# Minibinder variants against bacterial glutathione peroxidase

The target is a bacterial glutathione peroxidase: MLPDIPLKRLDGREENIMDYAGKLLVAVNVASKCGFTSQYQELQSLYEEFRGNDFEILAFPCNQFGGQEPGSSEQIGQFCKTNYGVSFPIFKKVDVNGSNAHPLFNYLKSATPGILGTEAIKWNFTKFLIGRDGIPVNRFASATTPKSMRTDIQKLL

The starting minibinder is: LRARLLRVLRRIRAELRRRAPPDRPELAEAMFEVKEVIPAMRRGRGDPAQIRRIIAKQRRLLAQ

Computed backbone of the complex, before any changes:
């Protein structure tokens, strides 16, 4: 079951992760100035392919890795729309590690630990796949492309 | 065997730190991964086969 965790969109609109109940979800920490930023193209392609199946991508800008997301909410939104035509939800910038980590990422990290049971997110574009029952099922490292996740998504649709 | 694998990972961590500029995110991720793996090994996590696979992955990245 999805927990009761508040979310805030780039435009300030308030949501809750529970608003996405019953959908297959990908949560991803993102950045505009990263060598992996082109993964936005593949994320958008996955979204377009599967959005008719109650599938959603939730993108969370994060400046904790190399300072690669320094911009304001307006700058982030403009970047994503202009350069990649992003149409999936983008949220206000968050921390994903440390004492100020957003509660959603604490939930995701503990439910799907990384290598040798380590929980910390290691870089930009770490992806979490969350089943329709709201239970995280897998974590995908930054270097794992969104295209390579396609089979894992199909199995859970 | 475990102490030897730990020494290899420490050398890999140092090399990743030297070579991980902001424009090589695969090396930056690898460096942070090894930073997390070393303490986990000290706490007893990871069998030798898992640790060797981690080392091999890092060496392939560094060879590029």
């Amino acid at each position: 079951m999805l927990p009761d965790i508040p979310l805030k969109r780039l435009d300030g609109r308030e949501e809750n992760i529970m608003d996405y109940a019953g959908k297959l979800l990908v949560a991803v920490n993102v950045a505009s100035k990263c060598g992996f930023t082109s993964q936005y193209q593949e994320l958008q392609s996955l979204y377009e392919e599967f959005r008719g199946n109650d599938f959603e991508i939730l993108a969370f800008p994060c400046n904790q890795f190399g300072g690669q997301e320094p911009g304001s909410s307006e700058q982030i939104g403009q970047f994503c729309k202009t350069n990649y035509g992003v149409s999936f939800p983008i949220f206000k910038k968050v921390d994903v590690n440390g004492s100020n980590a957003h509660p959603l990422f604490n939930y995701l990290k503990s439910a799907t630990p990384g290598i040798l049971g380590t929980e910390a997110i290691k870089w930009n574009f770490t992806k979490f796949l969350i089943g329709r029952d709201g239970i995280p099922v897998n974590r995908f490292a930054s270097a794992t492309t969104p295209k390579s996740m396609r089979t894992d998504i199909q199995k859970l649709l | 065997l475990r102490a030897r694998l730990l020494r290899v990972l420490r050398r890999i961590r140092a090399e990743l730190r030297r070579r991980a500029p902001p424009d090589r995110p695969e090396l930056a991720e690898a460096m942070f991964e090894v930073k997390e793996v070393i303490p986990a090994m000290r706490r007893g996590r990871g069998d030798p086969a898992q640790i060797r696979r981690i080392i091999a992955k890092q060496r392939r990245l560094l060879a590029q």

All structures and changes in binding here are computed predictions, not measurements.

## Helix 2 and the target's Ile115–Trp123 loop

Step 1 is p.Ala28His + p.Phe32Asn. Both original residues lie against target Trp123, and the phenylalanine also touches target Lys122. The pair is predicted to enhance affinity and becomes the reference. Binder His28 stays on the tryptophan, while Asn32 leaves it and hydrogen-bonds to the lysine's backbone. An amide suits exposed loop backbone, although either mutation could supply the gain.

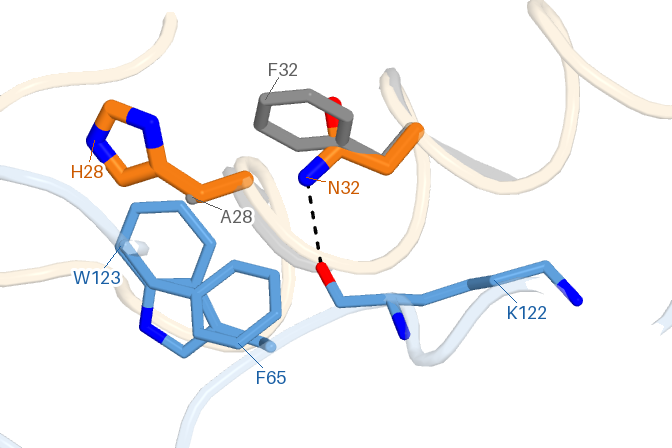
Mutations p.Ala28His + p.Phe32Asn beside target Phe65, Lys122 and Trp123, with old side chains gray, new ones orange and target residues blue. Each close-up shows one of several predicted models, with close polar atoms joined by dashes; a bond that most other predictions lack is treated as absent in the text.

Step 2, p.Asn32Val + p.Gly46Leu, replaces that amide and a loop glycine grazing target Leu116. Predicted binding moves sharply downward, so the reference stands. The variant cannot be placed reliably. Valine has no side-chain hydrogen bond to offer, and leucine may strain the binder's loop.

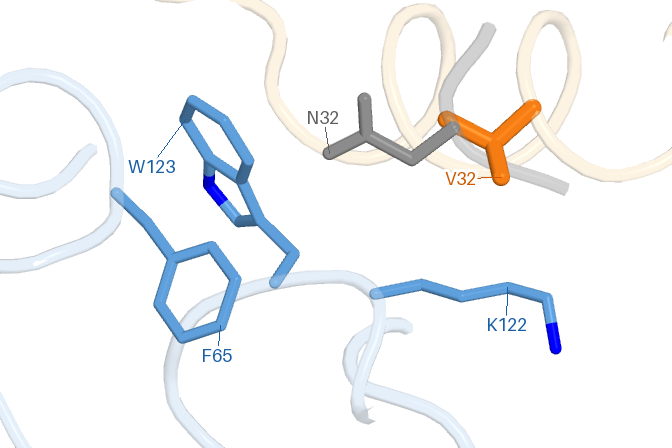
Mutation p.Asn32Val near target Phe65, Lys122 and Trp123.

Step 3, p.Glu33Lys + p.Met41Val, changes a glutamate resting on target Ile115 and a methionine just reaching target Leu116. The modelled complex is far weaker than the reference, and its geometry is uncertain. A positive charge near target Lys122 may be unwelcome.

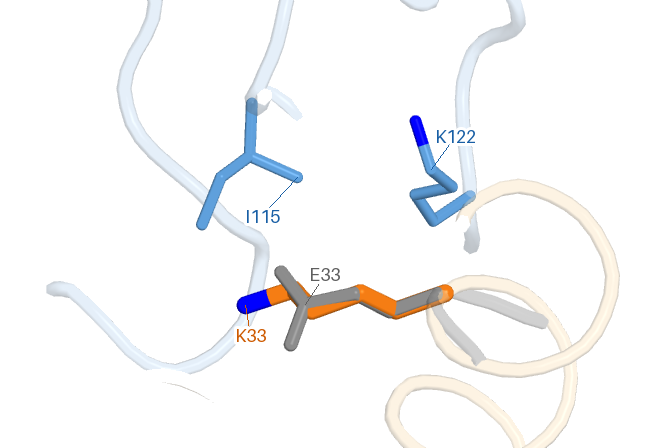
Mutation p.Glu33Lys near target Ile115 and Lys122.

Step 4 is p.His28Gln + p.Glu36Arg. The histidine contacts target Trp123, and the glutamate lies along target Thr118, Ala120 and Lys122. These substitutions greatly reduce predicted affinity. No dependable arrangement emerges, though repulsion between the new arginine and that lysine is plausible.

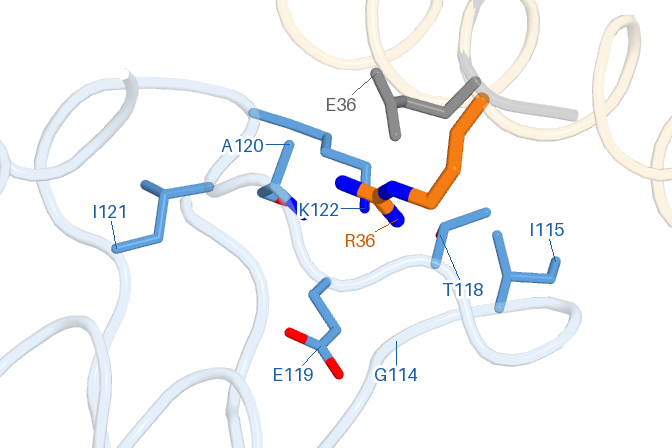
Mutation p.Glu36Arg, overlaid on the reference pose, near target Thr118, Ala120 and Lys122.

Step 5, p.Glu33Trp + p.Arg45Glu, replaces the glutamate on target Ile115 and a loop arginine bonded to the backbone of target Leu116. The computed direction for binding is steeply down. With no trustworthy structure, crowding by the indole and loss of the backbone bond both remain possible causes.

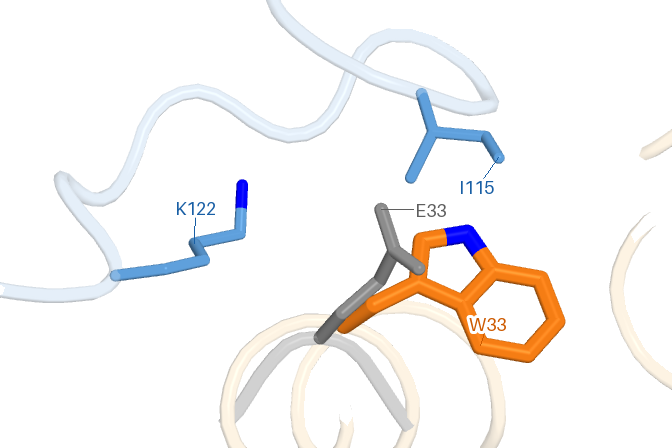
Mutation p.Glu33Trp, overlaid on the reference pose, near target Ile115 and Lys122.

Step 6, p.Glu33Arg + p.Ala40Lys, alters residues touching target Ile115 and Leu116, respectively. The complex is predicted to hold much less tightly than the reference. Its contacts are unresolved, but long cationic side chains seem a poor match for a hydrophobic patch flanked by lysine.

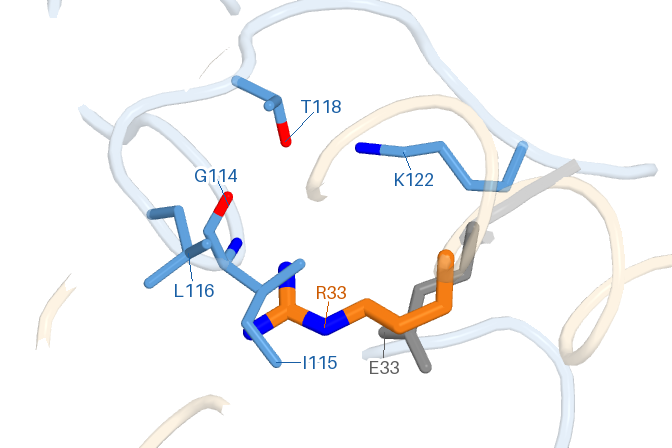
Mutation p.Glu33Arg, overlaid on the reference pose, near target Ile115, Leu116 and Lys122.

Step 7 is p.Asn32Leu + p.Ile54Trp. The asparagine bonds to target Lys122, and the isoleucine, on helix 3, covers target Ile115 and Leu116. The mutations strongly reduce predicted affinity, and the step 1 design remains the reference. There is no convincing pose to inspect; the tryptophan may be too bulky, and the missing amide may contribute.

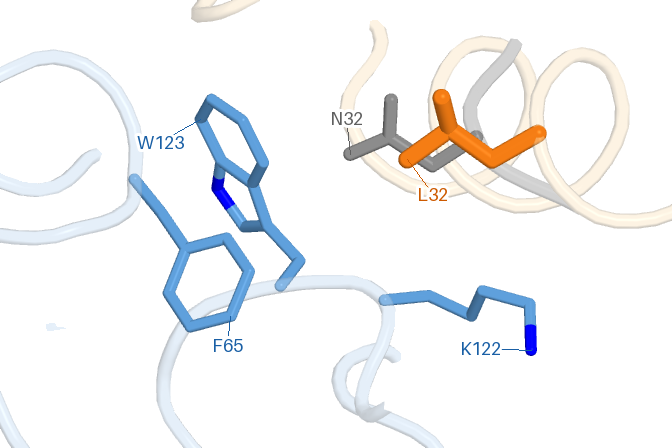
Mutation p.Asn32Leu near target Phe65, Lys122 and Trp123.

Step 8, p.Glu36Asp + p.Asp47Thr, shortens the acid beside target Thr118, Ala120 and Lys122 and changes a loop residue with no lasting target contact. Predicted binding moves upward, and both mutations enter the reference. Binder Asp36 gives up the alanine contact and forms a salt bridge with target Lys122, suggesting that the shorter chain positions its carboxylate better. Binder Thr47 makes no steady contact, though an indirect contribution is possible. Elsewhere, binder Asp23 gains hydrogen bonds to target Gly35 and Gln68, while binder Ala40 leaves target Leu116.

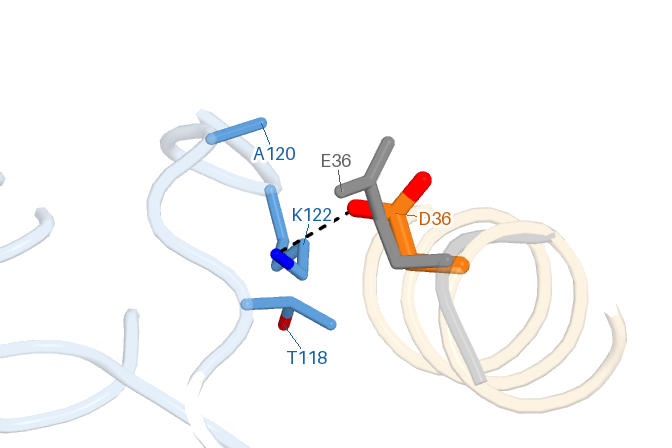
Mutation p.Glu36Asp near target Thr118, Ala120 and Lys122.

## The flanks around target Gly35 and Leu116

Step 9 is p.Asp23Glu + p.Pro25Val. The loop aspartate makes the bonds just described, and the proline, early in helix 2, sits against target Cys34, Gly35 and Phe36. The modelled complex binds less tightly than the reference. Binder Glu23 has no stable partner, and Val25 misses the cysteine. Proline's ring may fit this surface or start the helix better, but its effect is not isolated.

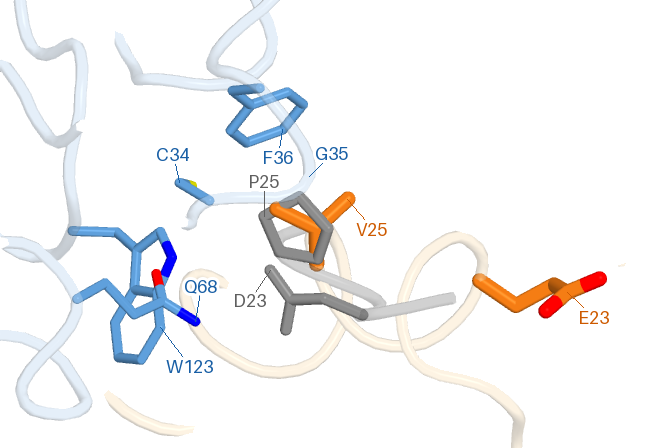
Mutations p.Asp23Glu + p.Pro25Val near target Cys34, Gly35, Phe36 and Gln68.

Step 10, p.Arg45Pro + p.Ile54Asn, replaces the arginine bonded to the backbone of target Leu116 and Gly117, and the isoleucine over target Ile115 and Leu116. The pair greatly reduces predicted affinity. Binder Pro45 cannot donate those hydrogen bonds, Asn54 retains only target Ile115, and binder Asp23 disengages too. Loosening this flank may unsettle the wider interface.

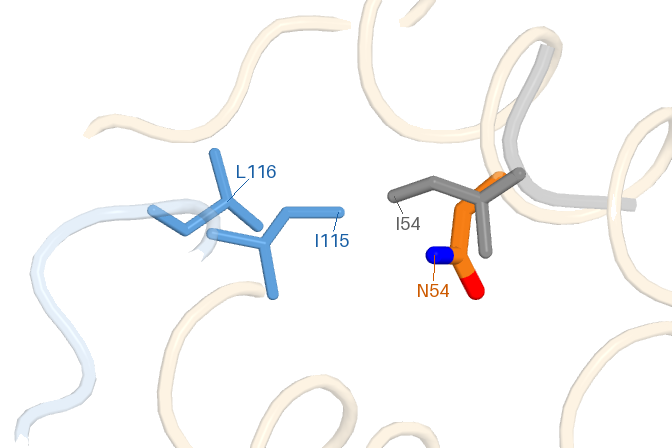
Mutation p.Ile54Asn near target Ile115 and Leu116.

Step 11 is p.Glu33Asp + p.Ile54His. The glutamate now touches target Ile115 and Lys122, and the isoleucine target Ile115 and Leu116. Predicted binding shows essentially no movement, so neither mutation is kept. Binder Asp33 stays on target Ile115, which the histidine only brushes. Binder Arg45 settles against target Leu116, while binder Glu29 loses target Trp123. Close packing from binder position 54 appears dispensable here.

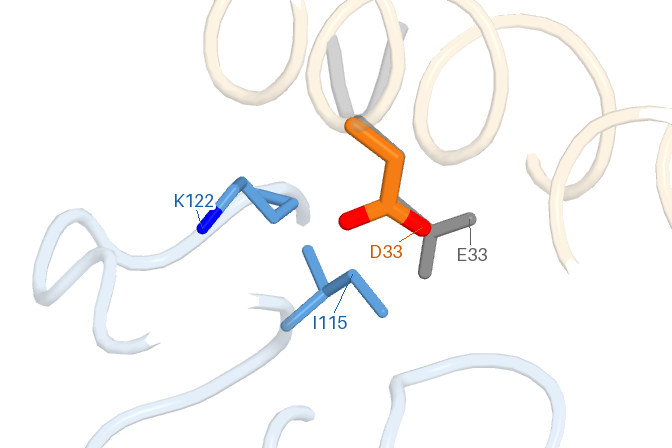
Mutation p.Glu33Asp near target Ile115 and Lys122.

## The start of helix 2 and the target's Ala141–Ala143 loop

Step 12, p.Asp23Glu + p.Glu29Asp, lengthens the acid at target Gly35 and Gln68 and shortens another. Binder Glu29 lies against target Trp123, Ala141 and Ser142, hydrogen-bonding to the serine's side chain and to the backbone of target Ser142 and Ala143. The predicted complex is far weaker than the reference. Of those bonds, binder Asp29 keeps only the one to target Ala143. Binder Glu23 is disengaged, Pro25 loses part of its packing, and Asn32 loses its backbone bond, although Ala40 regains target Leu116. Aspartate is probably too short to reach this site without shifting the binder.

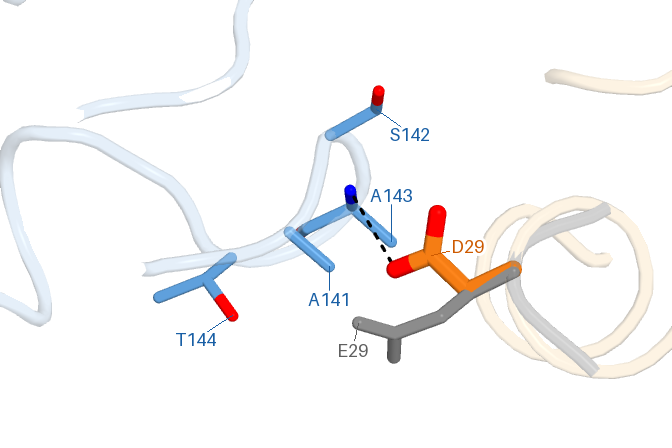
Mutation p.Glu29Asp, with the old binder overlaid on the new pose, near target Ala141, Ser142 and Ala143.

Step 13, p.Pro25Glu + p.Gln50Glu, changes the proline on target Cys34, Gly35 and Phe36 and a helix 3 glutamine on target Leu116. The substitutions are roughly neutral for predicted affinity and are not retained. Both new residues preserve the packing. Binder Glu25 adds hydrogen bonds to target Gly35, Gln68 and Trp123, and binder Glu26 reaches target Ala143. However, binder Asp23 lets go, so one acid may simply be taking over from another.

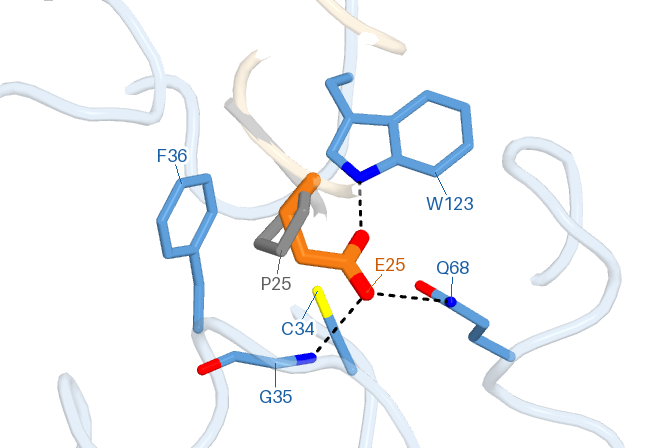
Mutation p.Pro25Glu near target Cys34, Gly35, Phe36, Gln68 and Trp123.

## The binder's loops and the Lys122–Trp123 surface of the target

Step 14, p.Asp23Ser + p.Asn32Met, replaces the acid bonded to target Gly35 and Gln68 and the amide bonded to target Lys122. Computed binding stays about level, and the reference is unchanged. Binder Ser23 makes no persistent contact and Pro25 loses target Cys34, but binder Met32 lies across target Lys122 and Trp123. Flexible hydrophobic packing may compensate for the lost hydrogen bonds.

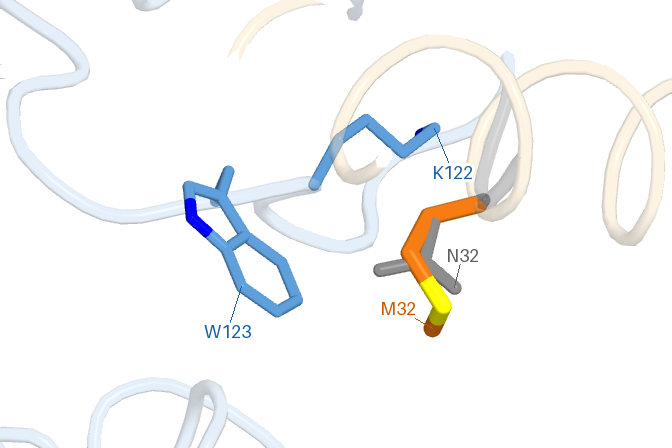
Mutation p.Asn32Met near target Lys122 and Trp123.

Step 15 is p.Arg45Glu + p.Gly46Arg. The original arginine holds the backbone of target Leu116 and Gly117, and the glycine skims that leucine. This complex is predicted to bind much less tightly than the reference. Binder Glu45 is detached, and although Arg46 bonds to the leucine's backbone, binder Glu33, Val37 and Ile54 all lose target Ile115. Moving the arginine along the loop apparently recovers a bond without preserving the surrounding fit.

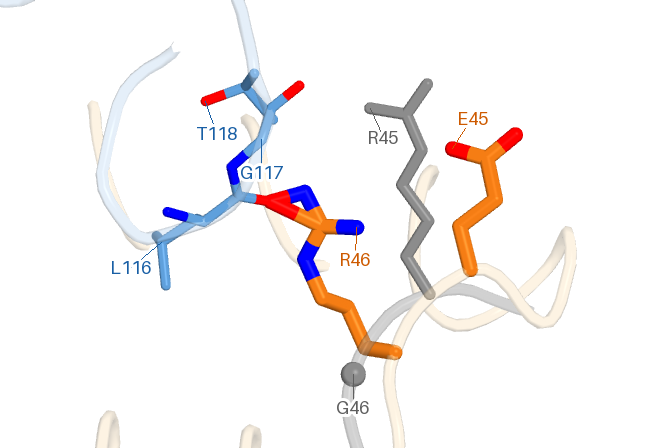
Mutations p.Arg45Glu + p.Gly46Arg near target Leu116, Gly117 and Thr118.

Step 16, p.Asp23Pro + p.Asn32Trp, again replaces the hydrogen-bond partners of target Gly35, Gln68 and Lys122. The pair reduces predicted affinity. Binder Pro23 finds no steady partner, Trp32 rests on target Lys122 and Trp123, and binder Pro25 loses target Cys34. These contacts resemble those of step 14 and do not explain the difference; indole bulk or a stiffer loop might.

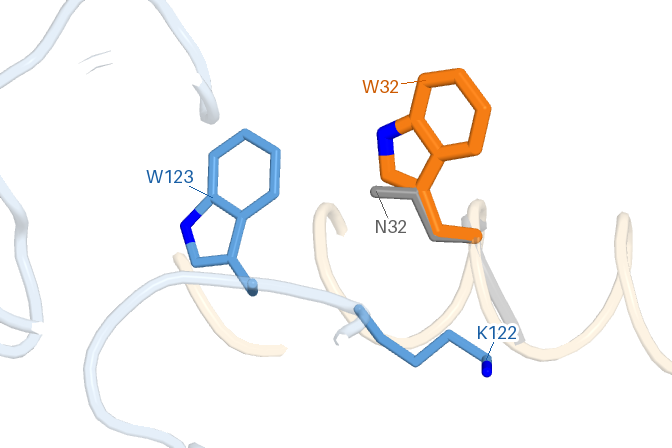
Mutation p.Asn32Trp near target Lys122 and Trp123.

Step 17, p.Asp23Glu + p.Ile54His, changes the acid at target Gly35 and Gln68 and the isoleucine on target Ile115 and Leu116. The predicted direction for binding is upward, making this the reference. Binder Glu23 has no steady contact, His54 only grazes target Ile115, and binder Pro25 loses target Cys34. However, the backbone of binder Pro21 now bonds to target Gln68, and that of binder Pro22 to the backbone of target Gly35. A repositioned loop may explain the gain. Neither mutation brought an improvement in its earlier pairings, so neither earns sole credit.

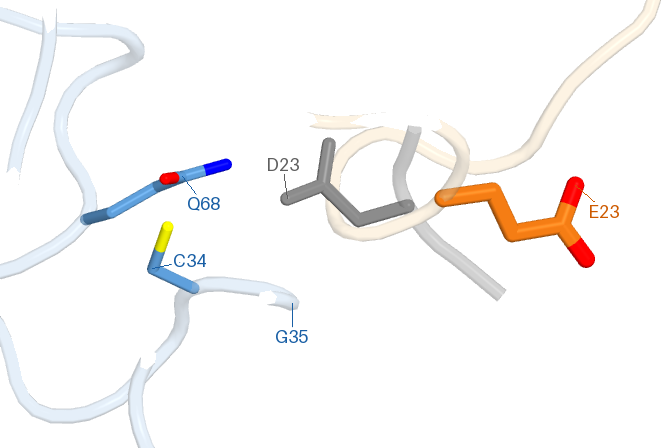
Mutation p.Asp23Glu near target Cys34, Gly35 and Gln68.

## The whole interface

The best design comes from step 17 and is predicted to bind far better than the start, with a confidently modelled interface. It carries p.Asp23Glu + p.Ala28His + p.Phe32Asn + p.Glu36Asp + p.Asp47Thr + p.Ile54His.

Its sequence is: LRARLLRVLRRIRAELRRRAPPERPELHEAMNEVKDVIPAMRRGRGTPAQIRRHIAKQRRLLAQ

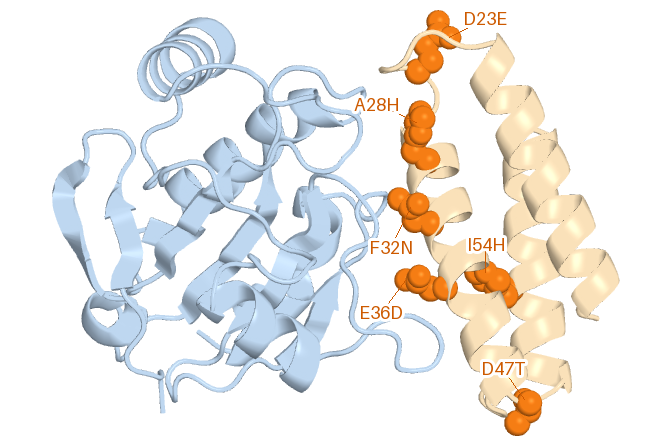
The final complex, with the target pale blue, the binder pale orange and side chains that differ from the start as orange spheres.

The predictions favor a helix 2 that offers polar groups of suitable reach to the target's loops: glutamate at binder position 29 for target Ser142 and Ala143, and asparagine at binder position 32 and aspartate at 36 for the backbone and charge of target Lys122. Methionine also seems tolerated at binder position 32. Around these, binder Pro25 covers target Gly35 and Phe36, binder His28 meets target Trp123, and binder Val37, Gln50 and an acid at 33 share the target's Ile115–Leu116 patch. The binder's backbone at Pro21 and Pro22 can satisfy target Gln68 and Gly35 without a side-chain bond from binder position 23.

The predictions disfavor positive charge at binder positions 33 and 36, a shorter acid at 29, and tryptophan at 32, 33 or 54. They also disfavor replacing binder Arg45, although it is not among the final design's steady contacts. Each of these preferences is inferred from paired mutations.